# Predicted effects of nanobody mutations on binding to a Methanofollis PBS lyase

The target is a PBS lyase from Methanofollis.

Target sequence (possibly a single domain): MDESISSLIRALSDPDIEKRHAAEDAIVSMGEGAIMPLIEVLAGDGTESFRWYVARILARIGVTAIKPLIMTMVVNDDPVFRRYAAAALGSMGETAVEPLIAVFSSEDRELRGFAMLALCRIGKPAIESLKRLSACDDDVLKSCASLTLWKMGEEGIGGLVESIEQEETT

Starting nanobody (VHH), numbered sequentially along the chain: QLQLVESGGGLVQAGGSMRLSCAASRNVNINSIGWHRQAPGKQRELVAKILFELPLYADSVKGRFTISRDNTKNTVYLQMNSLKVEDTAVYYCAAFVVSEWRSYWGQGTQVTVSS

Predicted complex (target, then binder):
């Protein structure tokens, strides 16, 4: 197979839906080799709709994209890029929860905010981990976890209440 | 229970160098590890940490301090060069272990920089 990643990425904009789907499948099959080129697209000048599509493709690649996405978010402070990266991570489900929680140890408040956004998008699979974190001894980690639970709505608020009750008994 | 043991602190003249070490008692589940410091009457502040594979530094130490990790020894080092009186503080090793939902802190080691 002699197709380059560049030609496959161009095919994602093809007017023919069959060609777009075939290019997407080929990119996902490449796995790790496609990740950095796709991240460059998220950071580049593409249309909003195209970059959202690429974020979905990164999410479809899955676990192997998590570390590269987070490491790029750490060094690239453009909030537009960070939003697409958070969307990709947030679409990966439970496998992204622990890596995203590790980002709460960052001193970069804005980066922590994008990790919270990604965890909110993951939703229910993140609640138990955030509940445990909201009861820990570190004030910043507690605040990040508590705020994330609050933003997740009724199920998140329930986890926050349980965490507060456990703190009162210790 | 993870234990963090700092060593290498002490007295040094301004302009000098010093290396701190932090040995972790287990080789598991450390997602972020690094150094914080607290000067008398001040809040504890980040000095340097390794998050995943990336070294991150406070602005006040960039270019002077280098953090590194030896995974074979479960040890993190802070090389401090061009030391200033303002670097005088208790230096704490800190680690975040996601699987335990906990931060761990060492006991601290005093660094005193004399003019």
């Amino acid at each position: 197979m002699d197709e380059s990643i560049s030609s496959l990425i161009r095919a994602l904009s093809d007017p023919d839906i069959e060609k777009r789907h075939a290019a997407e499948d080929a990119i996902v099959s490449m796995g790790e080799g496609a990740i950095m080129p796709l991240i460059e697209v998220l950071a580049g000048d593409g249309t909003e709709s195209f970059r959202w599509y690429v974020a979905r493709i990164l999410a479809r690649i899955g676990v192997t994209a998590i570390k590269p996405l987070i490491m790029t978010m750490v060094v690239n402070d453009d909030p537009v890029f960070r939003r697409y990266a958070a969307a990709a991570l947030g679409s990966m489900g439970e496998t992204a929860v622990e890596p995203l929680i590790a980002v709460f140890s960052s001193e970069d408040r804005e980066l922590r905010g994008f990790a919270m956004l990604a965890l909110c998008r993951i939703g229910k699979p993140a609640i138990e981990s955030l509940k445990r974190l909201s009861a820990c001894d570190d004030d910043v980690l507690k605040s990040c976890a508590s705020l994330t639970l609050w933003k997740m709505g009724e199920e998140g608020i329930g986890g926050l209440v349980e965490s507060i009750e456990q703190e009162e008994t210790t | 229970q993870l234990q963090l043991v700092e060593s290498g602190g002490g007295l040094v003249q301004a302009g000098g160098s010093m290396r701190l070490s932090c040995a972790a008692s287990r080789n598991v589940n450390i997602n972020s590890i690094g150094w914080h410091r607290q000067a008398p009457g001040k809040q504890r502040e980040l000095v340097a940490k390794i998050l995943f594979e990336l070294p991150l530094y406070a602005d006040s130490v960039k270019g002077r301090f280098t953090i590194s990790r030896d995974n074979t020894k479960n040890t993190v080092y802070l090389q401090m060069n061009s030391l200033k009186v303002e670097d005088t503080a208790v230096y704490y090793c800190a680690a975040f272990v996601v699987s335990e939902w906990r931060s761990y802190w060492g006991q601290g080691t005093q660094v005193t920089v004399s003019s």

All structures and binding effects described here are computed predictions rather than measurements.

1. Binding is evaluated for the nanobody mutation L54->T, which is predicted to hurt it. In the starting design, L54 of CDR2 rests against M71, V74 and V75, a hydrophobic patch on a target helix. The mutant cannot be placed reliably on the target, so it is only an inference that threonine is too polar for this patch. The starting sequence remains the working design.

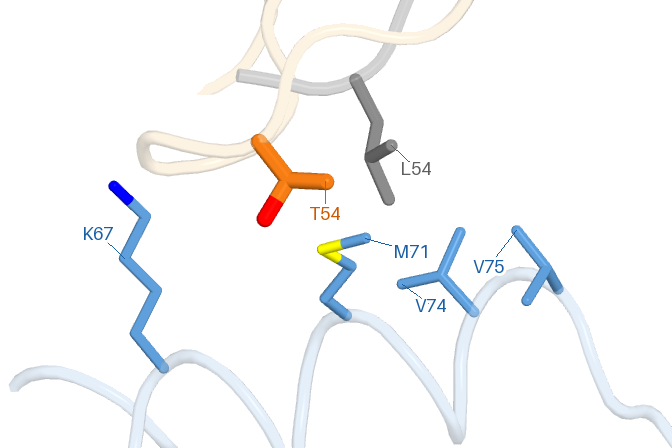
L54->T near target K67, M71, V74 and V75, with the old side chain in gray, the new one in orange and target residues in blue. Here and below, any dashes link polar atoms that lie close in one sampled model; a bond that most other predictions lack is treated as absent in the text.

2. Engagement of the target by the L54->A mutant is predicted to wane. Its binding geometry is also uncertain. Alanine is nonpolar, but a lone methyl group probably cannot replace leucine's contacts with target M71, V74 and V75. Leucine is retained.

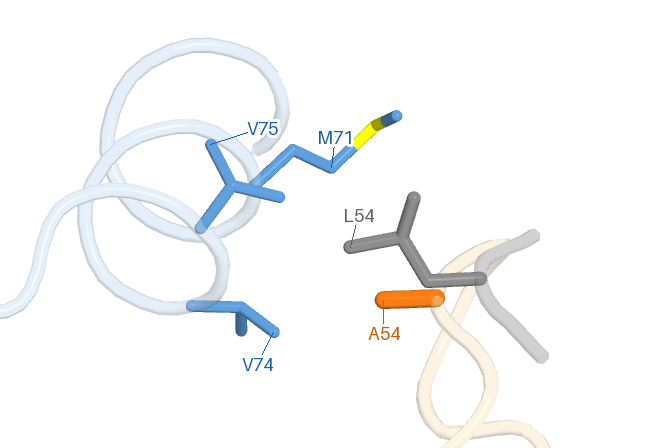
L54->A beside target M71, V74 and V75.

3. For predicted binding, F52->L is highly beneficial. Leucine at this CDR2 position meets the same target residues as phenylalanine, I70, P99 and A102, while the neighboring binder residue L51 gains a contact with target A102. The smaller side chain may let the loop settle more closely against the helices. This mutant becomes the working design.

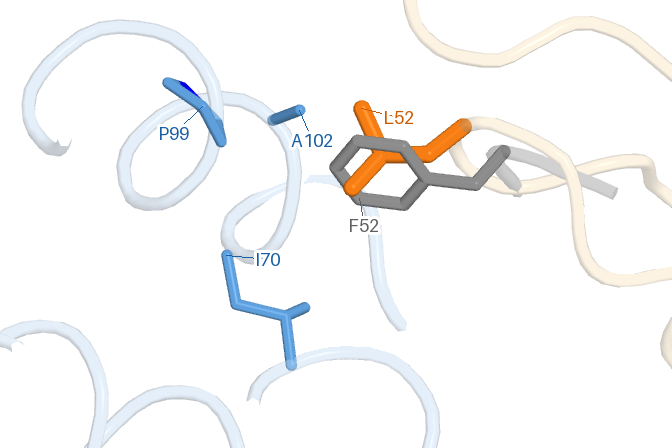
F52->L with target I70, P99 and A102.

4. The V98->W mutant is flagged as probably binding far more loosely than the working design. V98 in CDR3 lies against target E98, I101 and A102, whereas the mutant yields no dependable model of the complex. The bulky indole plausibly lacks room so close to the helix, and valine stays.

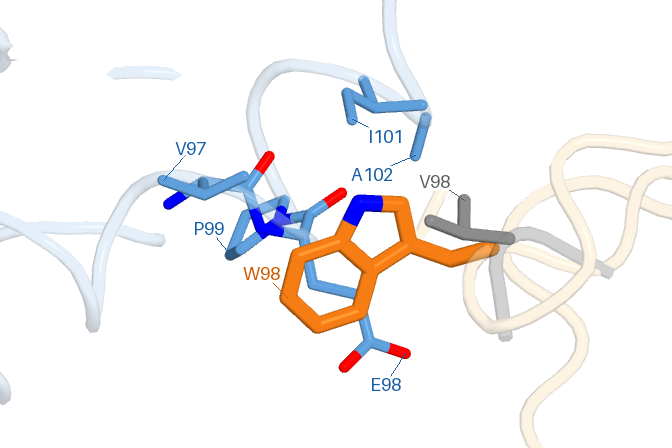
V98->W, laid onto the working design's pose, near target V97, E98, P99, I101 and A102.

5. Evaluation of N29->K predicts that it helps binding. N29 in CDR1 forms a hydrogen bond to target E98, while lysine lies along that glutamate and forms a salt bridge with it. Pairing opposite charges is the likely source of the gain. The mutation is carried forward alongside L52.

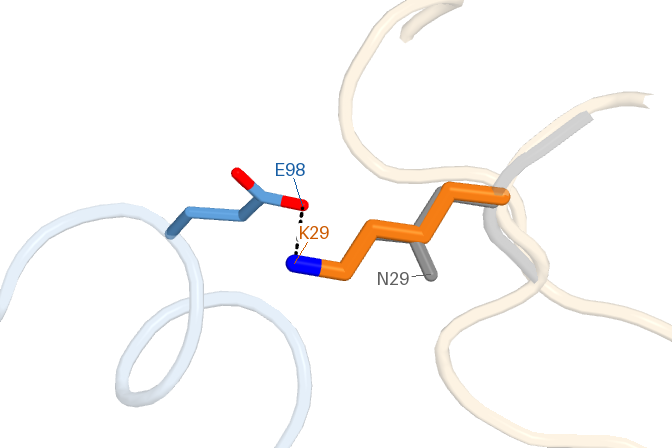
N29->K next to target E98.

6. Modelled engagement by the L54->V mutant persists essentially unchanged. In the working design, L54 contacts target M71 and V74, and valine preserves both contacts. Since valine resembles the less successful threonine in shape, nonpolar character seems to matter here. The working design keeps leucine.

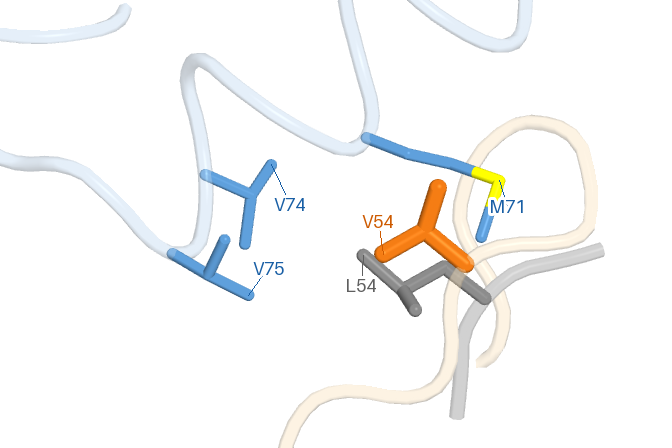
L54->V beside target M71, V74 and V75.

7. For binding to the target, K29->R is predicted to be inconsequential. Arginine keeps the salt bridge to target E98, though not lysine's additional packing. This suggests that the positive charge matters more than the group carrying it. Lysine remains.

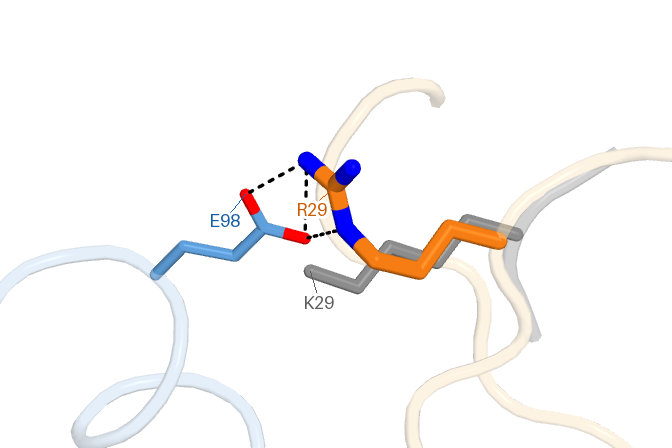
K29->R next to target E98.

8. The F96->Y mutant is expected to bind much more loosely than the working design. Either ring at this CDR3 position touches target I101, A102, S105, L133 and L141, so the contacts alone do not explain the loss. One possibility is that tyrosine's hydroxyl is costly to bury among mostly nonpolar neighbors. The mutation is dropped.

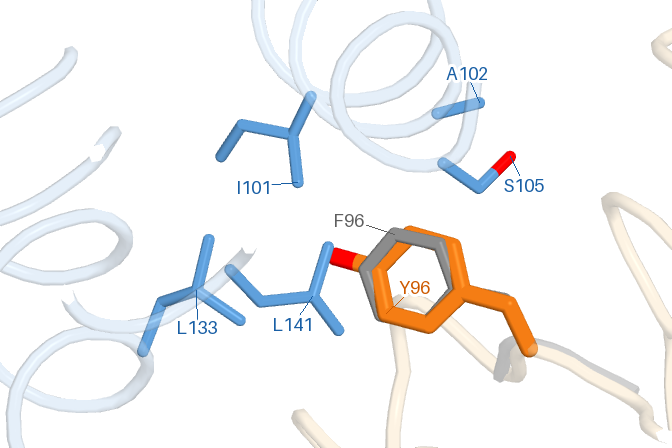
F96->Y among target I101, A102, S105, L133 and L141.

9. Binding is computed for K49->N, and the mutation hurts it. K49 in CDR2 donates a hydrogen bond to the backbone of target S105 and forms a salt bridge with target E107. The shorter, neutral asparagine makes no lasting contact with the target, which probably accounts for the decline. Lysine is kept.

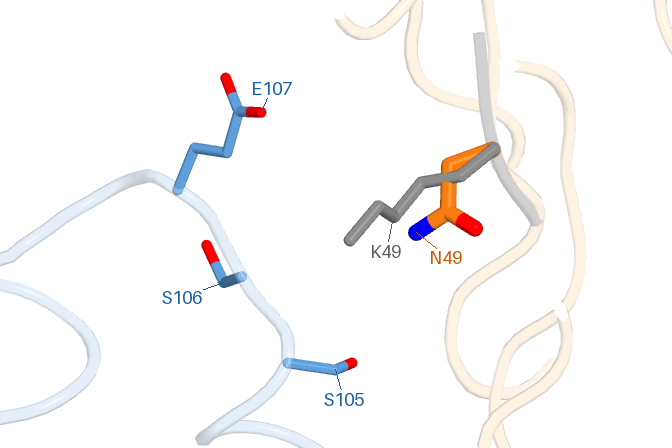
K49->N near target S105, S106 and E107.

10. Predicted engagement by the L54->D mutant wanes sharply. Leucine covers target M71 and V74, but no trustworthy bound arrangement emerges for aspartate. A carboxylate would have to shed water against this hydrophobic patch, which may be why it fares worse than threonine or alanine. The working design is unchanged.

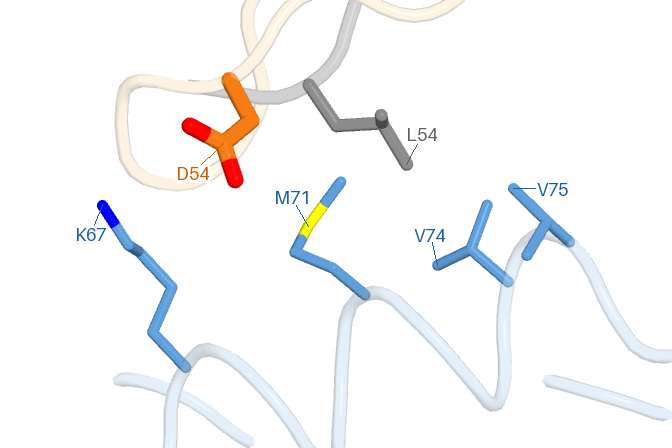
L54->D near target K67, M71, V74 and V75.

11. For modelled binding, W101->Y is beneficial. Tyrosine at this CDR3 position lies against target S129, R132 and L133, just as tryptophan does. The contacts offer no clear reason for the gain, although the smaller ring may fit this partly polar surface more comfortably. Y101 joins K29 and L52 in the working design.

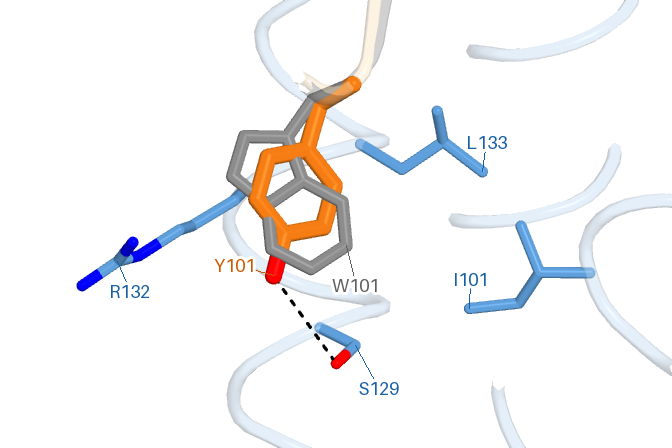
W101->Y with target I101, S129, R132 and L133.

12. The F96->L mutant is flagged as probably indistinguishable from the working design in predicted binding. Leucine retains target A102, S105 and L141 but gives up I101 and L133, and binder N31 loses its contact with target A102. Set beside the tyrosine result, this suggests that a fully nonpolar side chain matters more than an aromatic ring. Phenylalanine stays.

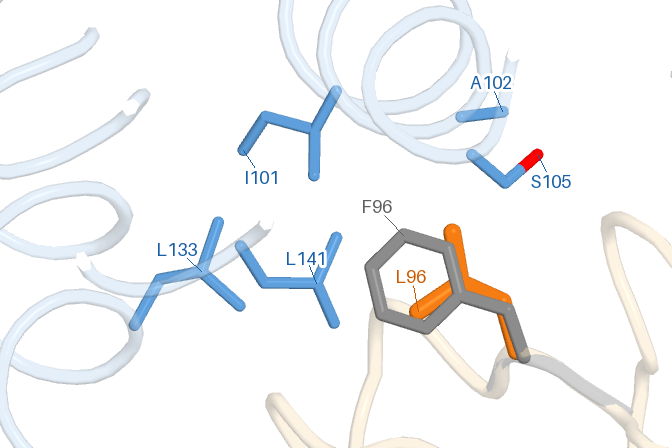
F96->L among target I101, A102, S105, L133 and L141.

13. Binding is evaluated for Y101->R, which is predicted to hurt it greatly. Arginine still touches target S129, R132 and L133 and even adds a hydrogen bond to S129, so lost contacts do not explain the result. Repulsion from the positively charged target R132 is a plausible cause, together with removal of the ring. Tyrosine is retained.

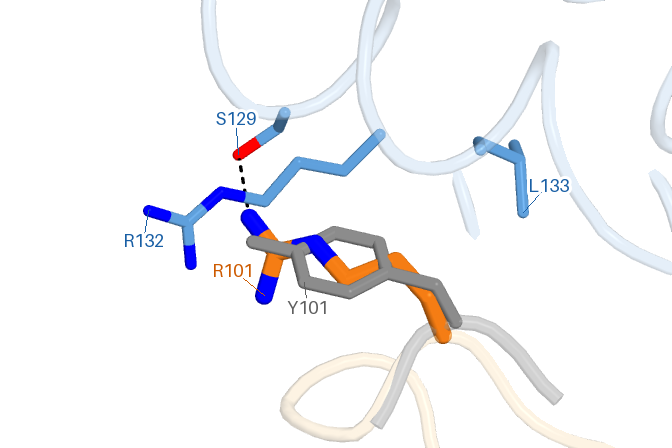
Y101->R beside target S129, R132 and L133.

14. Engagement by the Y101->N mutant is expected to weaken. Asparagine reaches target R132 and L133 but no longer S129, while elsewhere binder L54 picks up target V75. A small amide probably covers this helix less well than a ring, though it avoids arginine's positive charge. The mutation is not adopted.

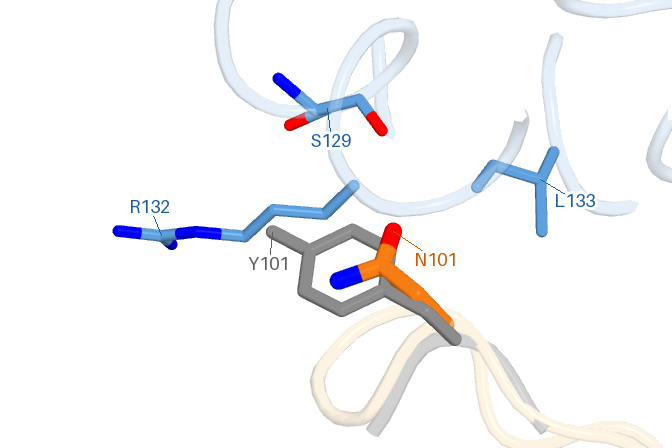
Y101->N beside target S129, R132 and L133.

15. For predicted binding, L51->V is very harmful. L51 in CDR2 sits against target A102, whereas valine only grazes A102, V103 and S105. Valine appears too short to fill the space, and its branching near the backbone may also disturb the loop. Leucine remains.

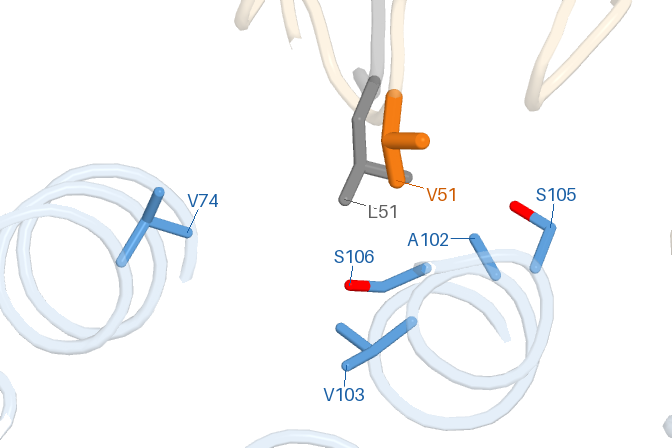
L51->V near target V74, A102, V103, S105 and S106.

16. The S103->R mutant is predicted to bind about as tightly as the working design. S103 in CDR3 makes only glancing contact with target D138 and L141, while arginine lies against both and forms a salt bridge with D138. The cost of desolvating and ordering a long side chain may cancel these additions. Serine is kept.

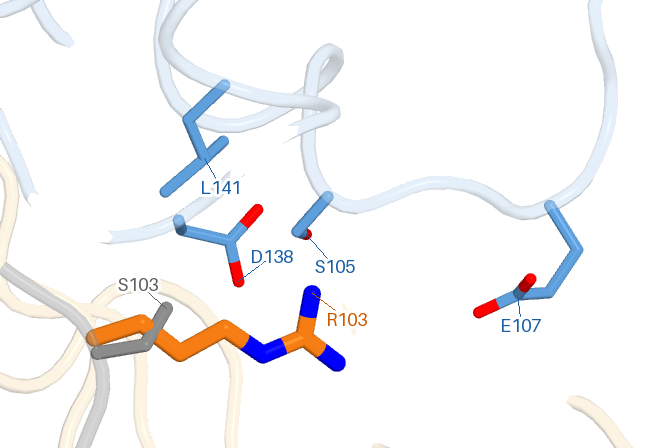
S103->R with target S105, E107, D138 and L141.

17. Evaluation of K49->Y predicts that it hurts binding. Tyrosine rests on target S106 but loses lysine's hydrogen bond to the S105 backbone and its salt bridge with E107. Binder L54 also loses contact with target M71. As with asparagine, the missing polar interactions are the likely cause, and lysine stays.

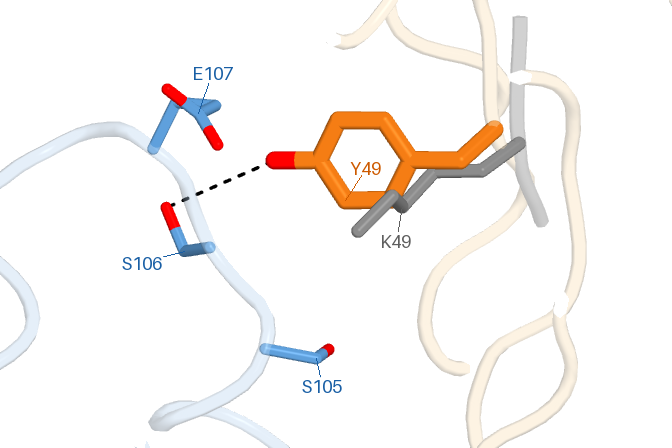
K49->Y near target S105, S106 and E107.

18. Computed engagement by the L54->M mutant persists at about the same level. Methionine contacts target M71 and V74 as leucine does, consistent with a patch that accepts several shapes of medium-sized nonpolar side chain. The working design retains leucine.

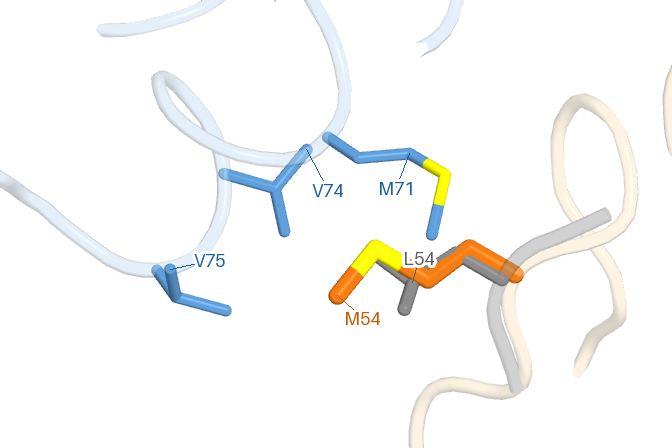
L54->M beside target M71, V74 and V75.

The best design overall combines N29->K, F52->L and W101->Y. It is predicted to bind far better than the starting nanobody, and its interface is modelled with confidence.

Final sequence: QLQLVESGGGLVQAGGSMRLSCAASRNVKINSIGWHRQAPGKQRELVAKILLELPLYADSVKGRFTISRDNTKNTVYLQMNSLKVEDTAVYYCAAFVVSEYRSYWGQGTQVTVSS

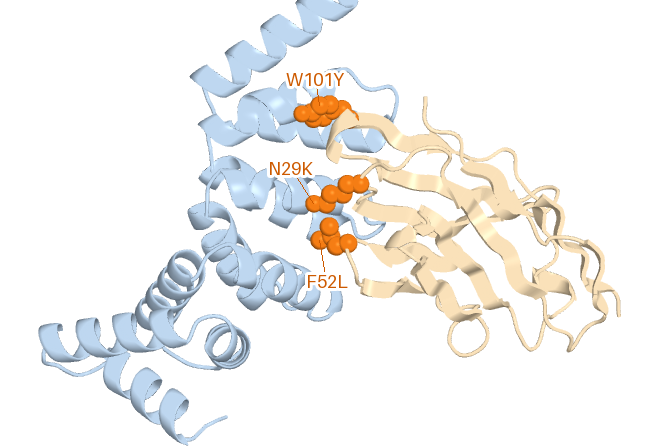
The final complex, with the target in pale blue, the binder in pale orange and the side chains from N29->K, F52->L and W101->Y as orange spheres.

The predictions favor a binder that covers the target's helices with nonpolar side chains of well-matched size. In CDR2, these are L51 on target A102, leucine rather than phenylalanine at position 52 on target I70, P99 and A102, and leucine, valine or methionine at 54 on target M71 and V74. In CDR3, they are phenylalanine or leucine at 96 and a compact valine at 98, both beside target A102. At binder position 101, tyrosine is the best residue tried against target S129, R132 and L133.

Around these contacts, the predictions favor lysine or arginine at binder position 29, opposite target E98, and lysine at 49, opposite target S105 and E107. An extra salt bridge from binder position 103 brings no evident benefit. Binder N31, S32, L46, E53 and L56 also touch the target, but their preferences are untested. The binder changes to avoid for predicted binding are tiny, polar or especially acidic residues at 54, valine at 51, tyrosine at 96, tryptophan at 98, arginine or asparagine at 101, and asparagine or tyrosine at 49.